Mutating a nanobody against a tetratricopeptide repeat protein

Target, a tetratricopeptide repeat protein: MQTDRLHKLLEFLESEPNDEFLQYALATEYLRLNEVDKALQYFENLVANHPNYTGTYYHLGKLYETLQRKDEALKIYQQGMTITRQKRDNHALSELQSAYNQAAGLYDDDDEDY

Starting nanobody, numbered sequentially rather than by an antibody scheme: EVKLVESGGGLVQPGGSLRLSCAASGGDFSLAIFGWYRQTPGKQRDLVADIFSVGIPDYGDSVKGRFTISRDNTKNTVYLQMNSLKPEDTAVYYCARPQFIYSPGSFGVSNYWGQGTQVTVSS

Modelled complex:
Amino acid sequence: MQTDRLHKLLEFLESEPNDEFLQYALATEYLRLNEVDKALQYFENLVANHPNYTGTYYHLGKLYETLQRKDEALKIYQQGMTITRQKRDNHALSELQSAYNQAAGLYDDDDEDY
Amino acid sequence: EVKLVESGGGLVQPGGSLRLSCAASGGDFSLAIFGWYRQTPGKQRDLVADIFSVGIPDYGDSVKGRFTISRDNTKNTVYLQMNSLKPEDTAVYYCARPQFIYSPGSFGVSNYWGQGTQVTVSS
Repeated sequence: MQTDRLHKLLEFLESEPNDEFLQYALATEYLRLNEVDKALQYFENLVANHPNYTGTYYHLGKLYETLQRKDEALKIYQQGMTITRQKRDNHALSELQSAYNQAAGLYDDDDEDY
Repeated sequence: EVKLVESGGGLVQPGGSLRLSCAASGGDFSLAIFGWYRQTPGKQRDLVADIFSVGIPDYGDSVKGRFTISRDNTKNTVYLQMNSLKPEDTAVYYCARPQFIYSPGSFGVSNYWGQGTQVTVSS
């Protein structure tokens, strides 16, 4: 079942290689299959070639955090907040703002941690 | 926050039809993969069908040709049309979508689940 889904997506992308919806679908299918490095490549390509595709930024930022690449995560969240603000997508903007604040350490609770 | 609500289950005779609906809220519906699963008592949930964000479906072998999955992005709803129903299709049917878990140094995958809707195929 899972390999059939990936195969179908790759076949469709072959005929439509620059389609941002197919690239996003493929990136998230690689995430679902726990193929993090491949998902990262597709998300990075989406930012480079389709910067206005707002679905990319949360996942790419979170992947950079998971890979311990904090500065890159913060940069991608900021780019995503700019795009989602322009499109008035308050839900996505709120998610990106929260992810940015957490990654940047804007809340200091060291006094409460003993 | 993702919430999934199934409806449309019920009692139907063999050979009959039902249409299940899954209303989704939270997250970006148009970008998500959705699946229908079913579970009988004492067994794990089995994948019945899923549908990619771009509308491409896939089916389990036991339902191919009888079930059709579809999505309506304007209504944030996923459908399962079940035709030629058999007693062995009796189960609780669940809607699901992937949940990605991002932790420092670790990536995981789970599902968001609905509460389920009962389908019973009986004379």

All structures and binding changes here are computed predictions, not measurements.

1. Q: The first design mutates the starting nanobody, its parent, with L31T, S53F and Y102R. Nanobody L31 rests on target Y24, S53 grazes target F21 and A25, and Y102 hydrogen-bonds to target H59 while lying against K62 and L63. Does predicted binding go down? A: Yes, it falls steeply, and no reliable pose emerges. Placing a positive arginine near target K62 may contribute, but the three effects cannot be separated.

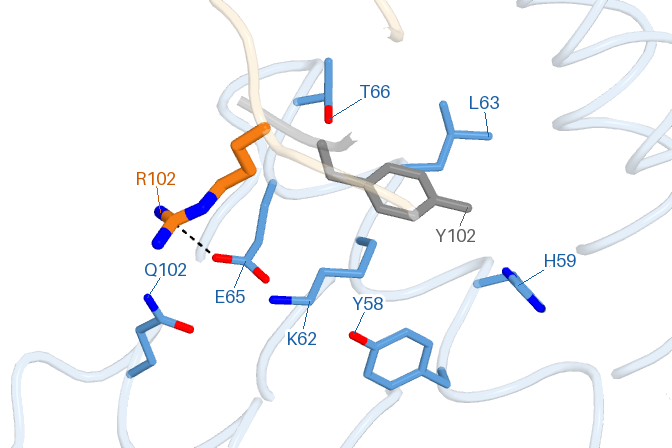
Y102R near target H59, K62 and L63, with the old side chain gray, the new one orange and target residues blue. These views use one predicted model apiece and draw its polar contacts as dashes; the description keeps to bonds found in a majority of the models.

2. Q: In CDR2, D58 touches target M1, forms a salt bridge with target K8 and sits near the like charge of target D4. Is D58E predicted to bind worse than the parent? A: No, they are comparable, and the parent stays. The longer glutamate remains near target D4 but gives up the other contacts, and nanobody P57 loses its backbone hydrogen bond to target K8. These interactions apparently matter little.

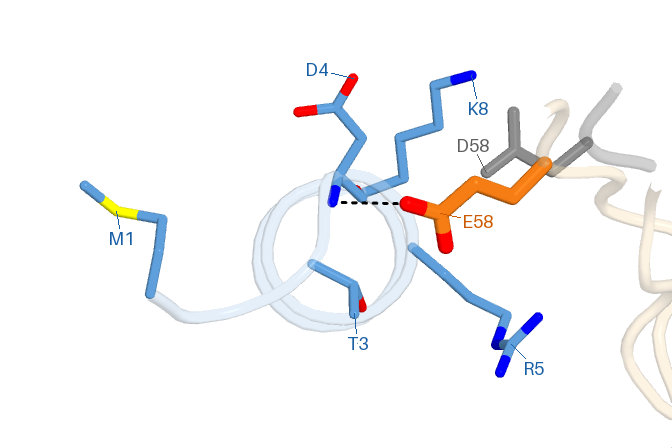
D58E with target M1, D4, R5 and K8.

3. Q: This design combines D50T, I56M and V109K. D50 forms a salt bridge with target R5, I56 leans on target F12, and V109 lies against target R32. Is predicted binding lost? A: Yes, it declines sharply, leaving the nanobody's placement uncertain. Removing an acid beside one arginine and adding a positive charge beside another could both hurt, though neither is tested alone here.

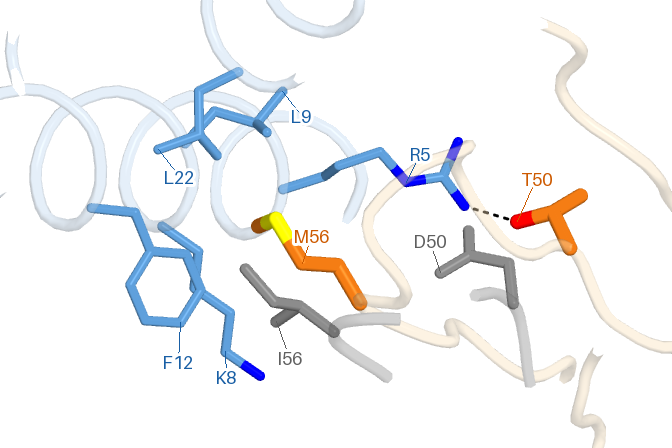
I56M and D50T with target R5, K8, L9 and F12.

4. Q: In CDR3, G105 makes a backbone-to-backbone hydrogen bond with target T66. Does G105L sacrifice modelled binding strength? A: Yes, a great deal, and no dependable complex is predicted. Leucine has the same backbone bonding groups, so the likely problem is that the loop needs glycine's conformational freedom or lacks room for a side chain.

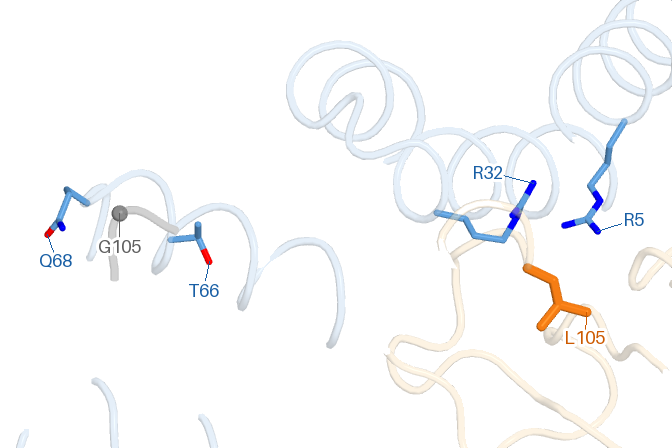
G105L laid onto the parent's pose, with target T66 and Q68.

5. Q: V54 in CDR2 sits against target F21 and L22. Should V54W be considered a predicted gain in binding? A: No, it is neutral and is not kept. Tryptophan retains both contacts and reaches target A25. Meanwhile, nanobody D28 approaches the like charge of target E95, and nanobody P57 loses its bond to target K8. This hydrophobic patch seems to accept extra bulk without a net reward.

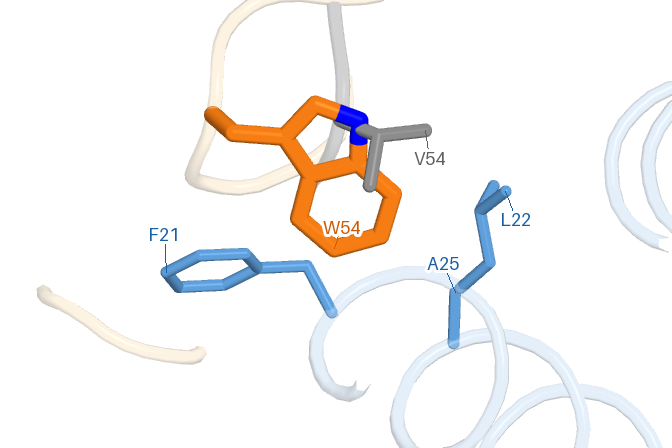
V54W with target F21, L22 and A25.

6. Q: Nanobody L31, in CDR1, rests on target Y24. After L31I, does predicted binding drop? A: No, it stays level, and the parent is retained. Isoleucine meets the same tyrosine, suggesting that either hydrophobic isomer covers the ring adequately.

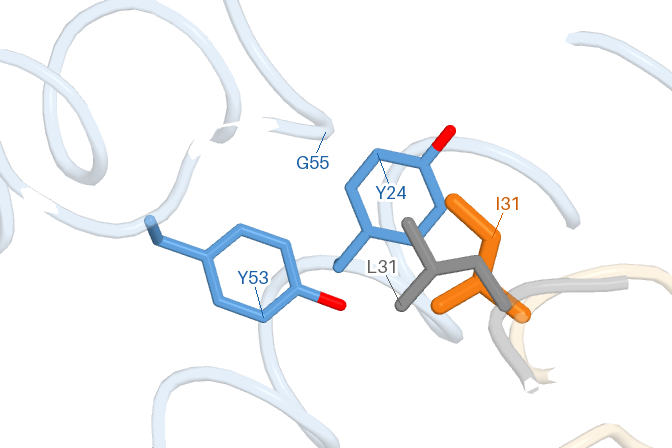
Nanobody L31I with target Y24, Y53 and G55.

7. Q: D50 in CDR2 lies against target R5 and pairs with its charge. Is D50W expected to bind worse than the parent? A: Yes, far worse, with no trustworthy pose. Tryptophan removes the negative charge and adds considerable bulk, and either could be responsible.

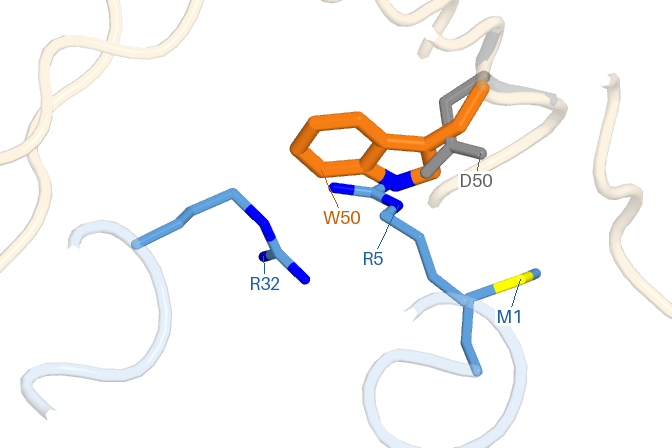
D50W laid onto the parent's pose, with target M1, R5 and R32.

8. Q: This design carries D50Q, F100Q and S106H. D50 pairs with target R5, F100 nestles among target T28, L31, R32 and H59, and S106 only brushes target T66. Is binding lost in the prediction? A: Yes, it declines heavily, and the binding geometry is unresolved. Glutamine supplies neither aspartate's charge nor phenylalanine's hydrophobic ring, so both replacements are plausible causes, but no single mutation can be blamed.

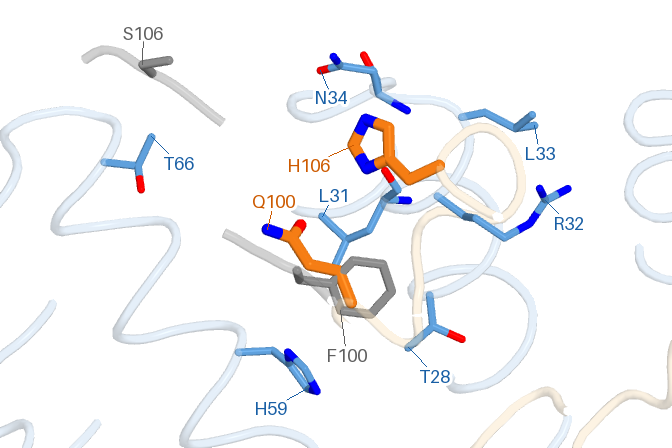
F100Q and S106H laid onto the parent's pose, with target T28, L31, R32, H59 and T66.

9. Q: D50A trims away the carboxylate that pairs with target R5. Does it sacrifice predicted binding strength? A: Yes, severely, and the nanobody cannot be placed with confidence. Since small alanine and large tryptophan both fare badly, the missing salt bridge is a better explanation than crowding.

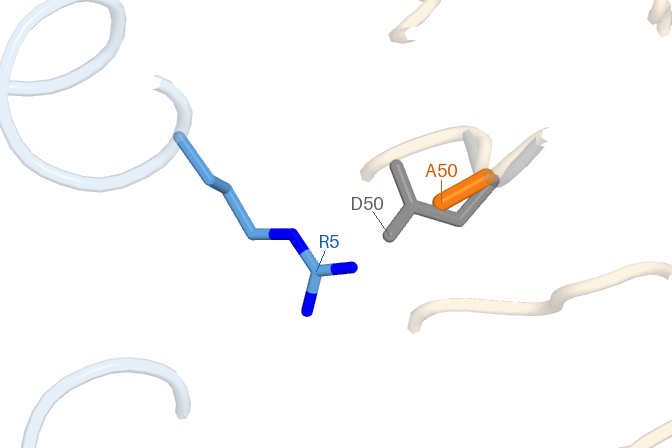
D50A laid onto the parent's pose, with target R5.

10. Q: Y102 in CDR3 hydrogen-bonds to target H59 and presses against target K62 and L63. Does Y102V count as a predicted gain in binding? A: No, it is a large loss, without a credible pose. Valine is hydrophobic but short and has no hydroxyl, so the site probably depends on tyrosine's reach, its hydrogen bond or both.

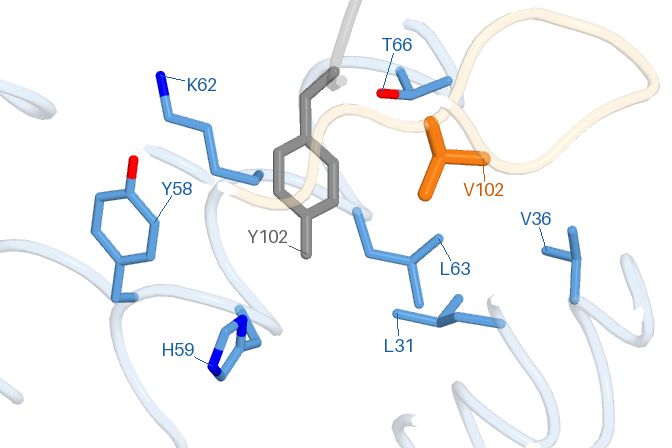
Y102V with target H59, K62, L63 and T66.

11. Q: S53 in CDR2 makes only glancing contact with target F21 and A25. Does modelled binding go down after S53W? A: No, it holds level, and the mutation is not adopted. Tryptophan settles against target F21 and Y24, and nanobody F52 gains target A25 and E29, while nanobody V54 leaves target L22. The larger ring seems to rearrange the packing without improving it.

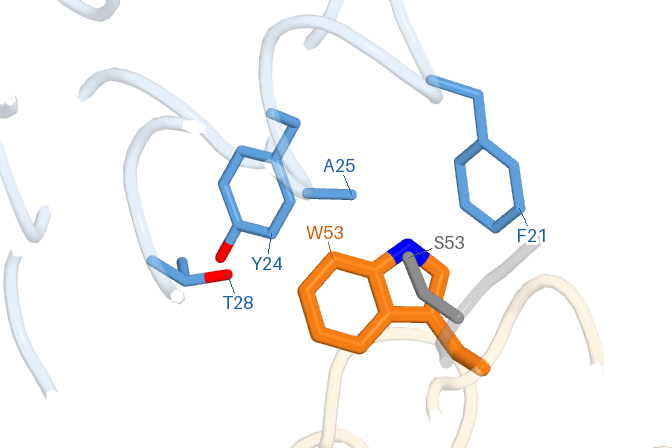
S53W with target F21, Y24, A25 and T28.

12. Q: This design joins V54F, F100K and G105V. V54 touches target F21 and L22, F100 sits among target T28, L31, R32 and H59, and G105 bonds to the backbone of target T66. Is its predicted binding worse than the parent's? A: Yes, much worse, and no reliable arrangement is found. Position 54 has already tolerated an aromatic ring, so suspicion falls on the lost glycine and on a lysine near target R32, without proof for either.

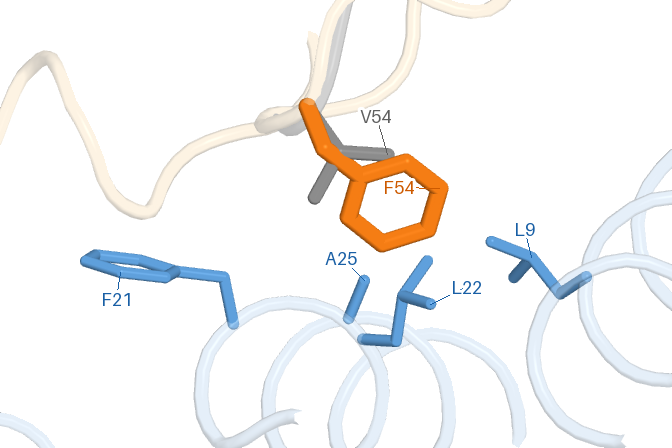
V54F laid onto the parent's pose, with target L9, F21, L22 and A25.

13. Q: V109 in CDR3 lies against target R32. Is computed binding lost with V109Q? A: Yes, it drops greatly, and the pose is uncertain. Arginine has a hydrocarbon stem as well as a charged tip, and compact, nonpolar valine may suit that stem, or support the loop, better than polar glutamine does.

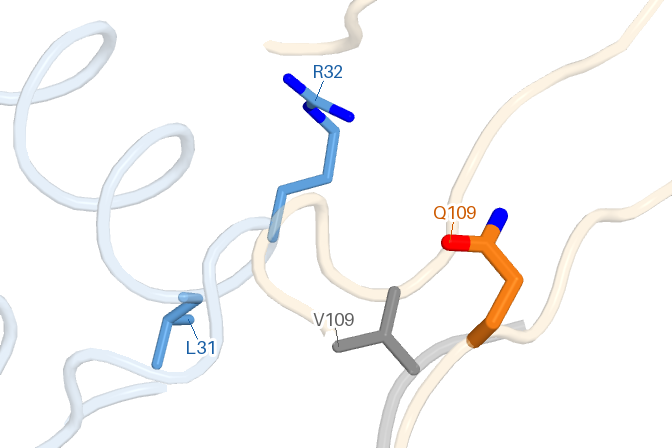
V109Q laid onto the parent's pose, with target L31 and R32.

14. Q: F107 in CDR3 covers target L31, N34 and V36. Does F107S give up predicted binding strength? A: Yes, by a wide margin. Serine finds no stable contact, and the nanobody shifts. Its D50 now pairs with target R32, its F52 trades target L9 for T28, and its D28 nears the like charge of target D89. Contacts from nanobody V54 to target L22 and P57 to target K8 disappear. A hydrophobic side chain at 107 probably helps hold the pose.

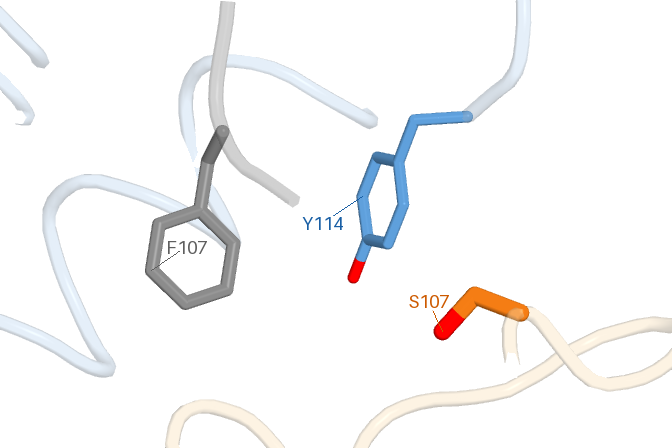
F107S with the parent laid onto the new pose and target Y114 drawn.

15. Q: This design introduces I33D, P98D and F107L. I33 in CDR1 skims target T28 and E29, P98 in CDR3 touches target R32, and F107 covers target L31, N34 and V36. Should it be considered a predicted gain in binding? A: No, it loses binding in the model. Nanobody D33 forms salt bridges with target R5 and R32, and D98 also pairs with target R32. However, L107 keeps only target L31, and nanobody P57 loses its bond to target K8. The cost of burying the acids or the reduced packing may outweigh the new charge pairs.

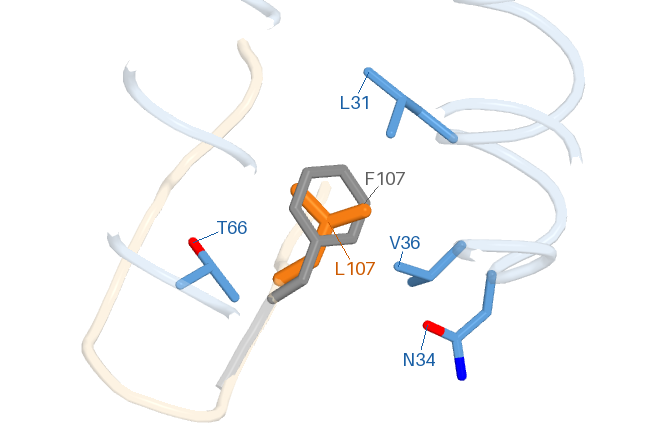
F107L with target L31, N34 and V36.

16. Q: The parent is still the starting nanobody, with P98 against target R32. After P98L, does predicted binding go down? A: No, it goes up, and this design becomes the parent. Leucine still touches target R32. Nanobody F52 leaves target L9 for T28, E29 and R32, while nanobody F100 loses target R32 and P57 loses its bond to target K8. Leucine may fit the arginine's stem better or free the base of CDR3 from proline's constraint, but the contacts do not settle the cause.

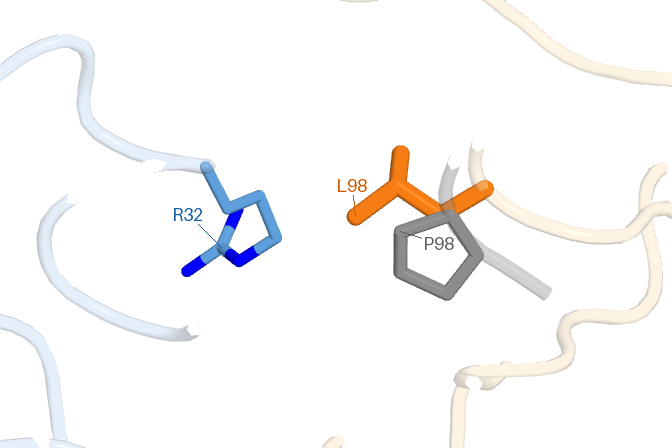
P98L with target R32.

17. Q: This design adds F52D, D58E and F107V. In the parent, F52 touches target R5, T28, E29 and R32, D58 sits near target D4, and F107 covers target L31, N34 and V36. Is it predicted to bind worse than the parent? A: No, far better, and all three mutations carry forward. Nanobody D52 and E58 both lie against target R5, and E58 hydrogen-bonds to the backbone of target D4 and R5, despite nearing target E29. V107 retains target L31. Elsewhere, nanobody L31 reaches target G55, I33 meets target R32, and D28 approaches the like charge of target D89. Acids around target R5 may suit its positive charge, but the credit belongs to the combination, and D58E alone is neutral in the starting nanobody.

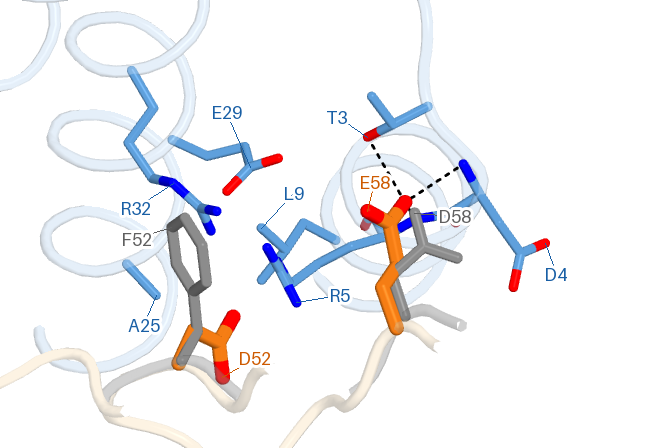
F52D and D58E with target D4, R5, E29 and R32.

18. Q: Nanobody E58 now bonds to the backbone of target D4 and R5, rests on that arginine and lies near target E29. Is predicted binding lost with E58T? A: No, it is preserved, though the parent keeps E58. Threonine still touches target R5 but has neither the hydrogen bonds nor the nearby like charge. Those bonds may be dispensable, or their loss may be offset by reduced repulsion.

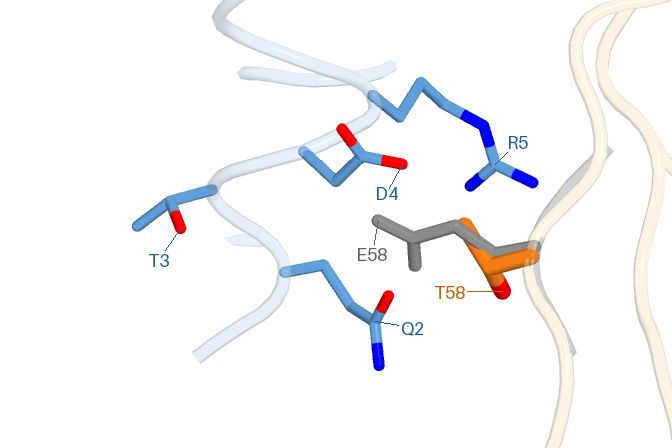
E58T with target T3, D4 and R5.

19. Q: This design makes L31I, F100S and V107L. Nanobody L31 touches target Y24, Y53 and G55, F100 sits among target T28, L31, R32 and H59, and V107 meets target L31. Does it sacrifice modelled binding strength? A: Yes, it does, and the parent stays. Nanobody I31 keeps only target Y24, and S100 scarcely reaches target L31 and H59. L107 adds target V36, E58 pairs with target R32, and D28 leaves target D89, but I33 loses target R32 and S53 loses target Y24. Removing the F100 ring is the likeliest cause, although it is not isolated.

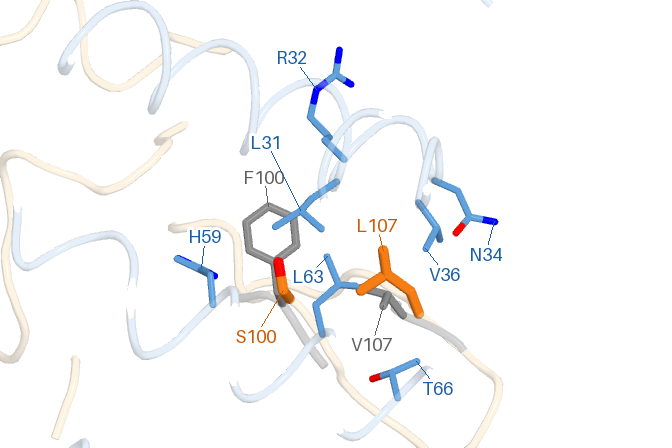
V107L and F100S with target L31, R32, V36 and H59.

The best design overall is design 17, carrying F52D, D58E, P98L and F107V. It has a confidently modelled interface and is predicted to bind far better than the starting nanobody.

Its sequence: EVKLVESGGGLVQPGGSLRLSCAASGGDFSLAIFGWYRQTPGKQRDLVADIDSVGIPEYGDSVKGRFTISRDNTKNTVYLQMNSLKPEDTAVYYCARLQFIYSPGSVGVSNYWGQGTQVTVSS

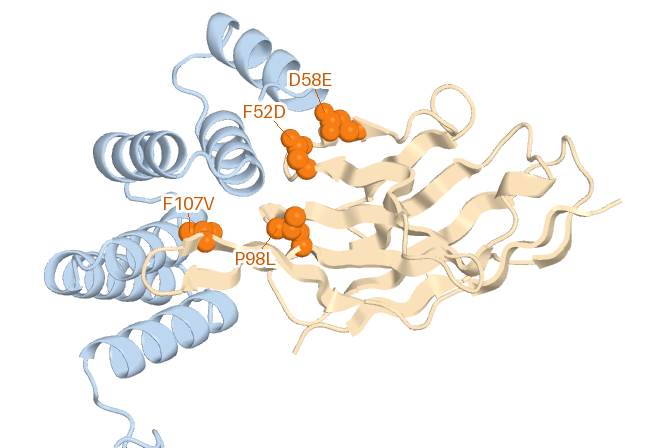
The whole final complex, with the target pale blue, the nanobody pale orange and side chains that differ from the start as orange spheres.

The predictions favor a binder that meets target R5 and R32 with both charge and nonpolar packing. Nanobody D50, which pairs with both arginines in the final complex, should stay acidic. Beside target R32, leucine is preferred to proline at nanobody position 98, and valine to glutamine at 109. D52 and E58 are favored as a set with V107, although threonine serves about as well at 58.

Along the nanobody's CDR3, the predictions favor tyrosine at 102 for target H59, K62 and L63, glycine at 105 against target T66, and a hydrophobic residue at 107 on target L31. Phenylalanine at 100 also looks important, though it is only ever replaced alongside other mutations. Hydrophobic residues at nanobody positions 31, 54 and 56 cover target Y24, F21 and F12, respectively, and enlarging 53 or 54 to tryptophan brings no predicted gain. The changes to avoid are removing the charge at 50, shortening 102, adding bulk at 105, and putting polar side chains at 107, 109 and probably 100. Extra salt bridges do not guarantee better predicted binding.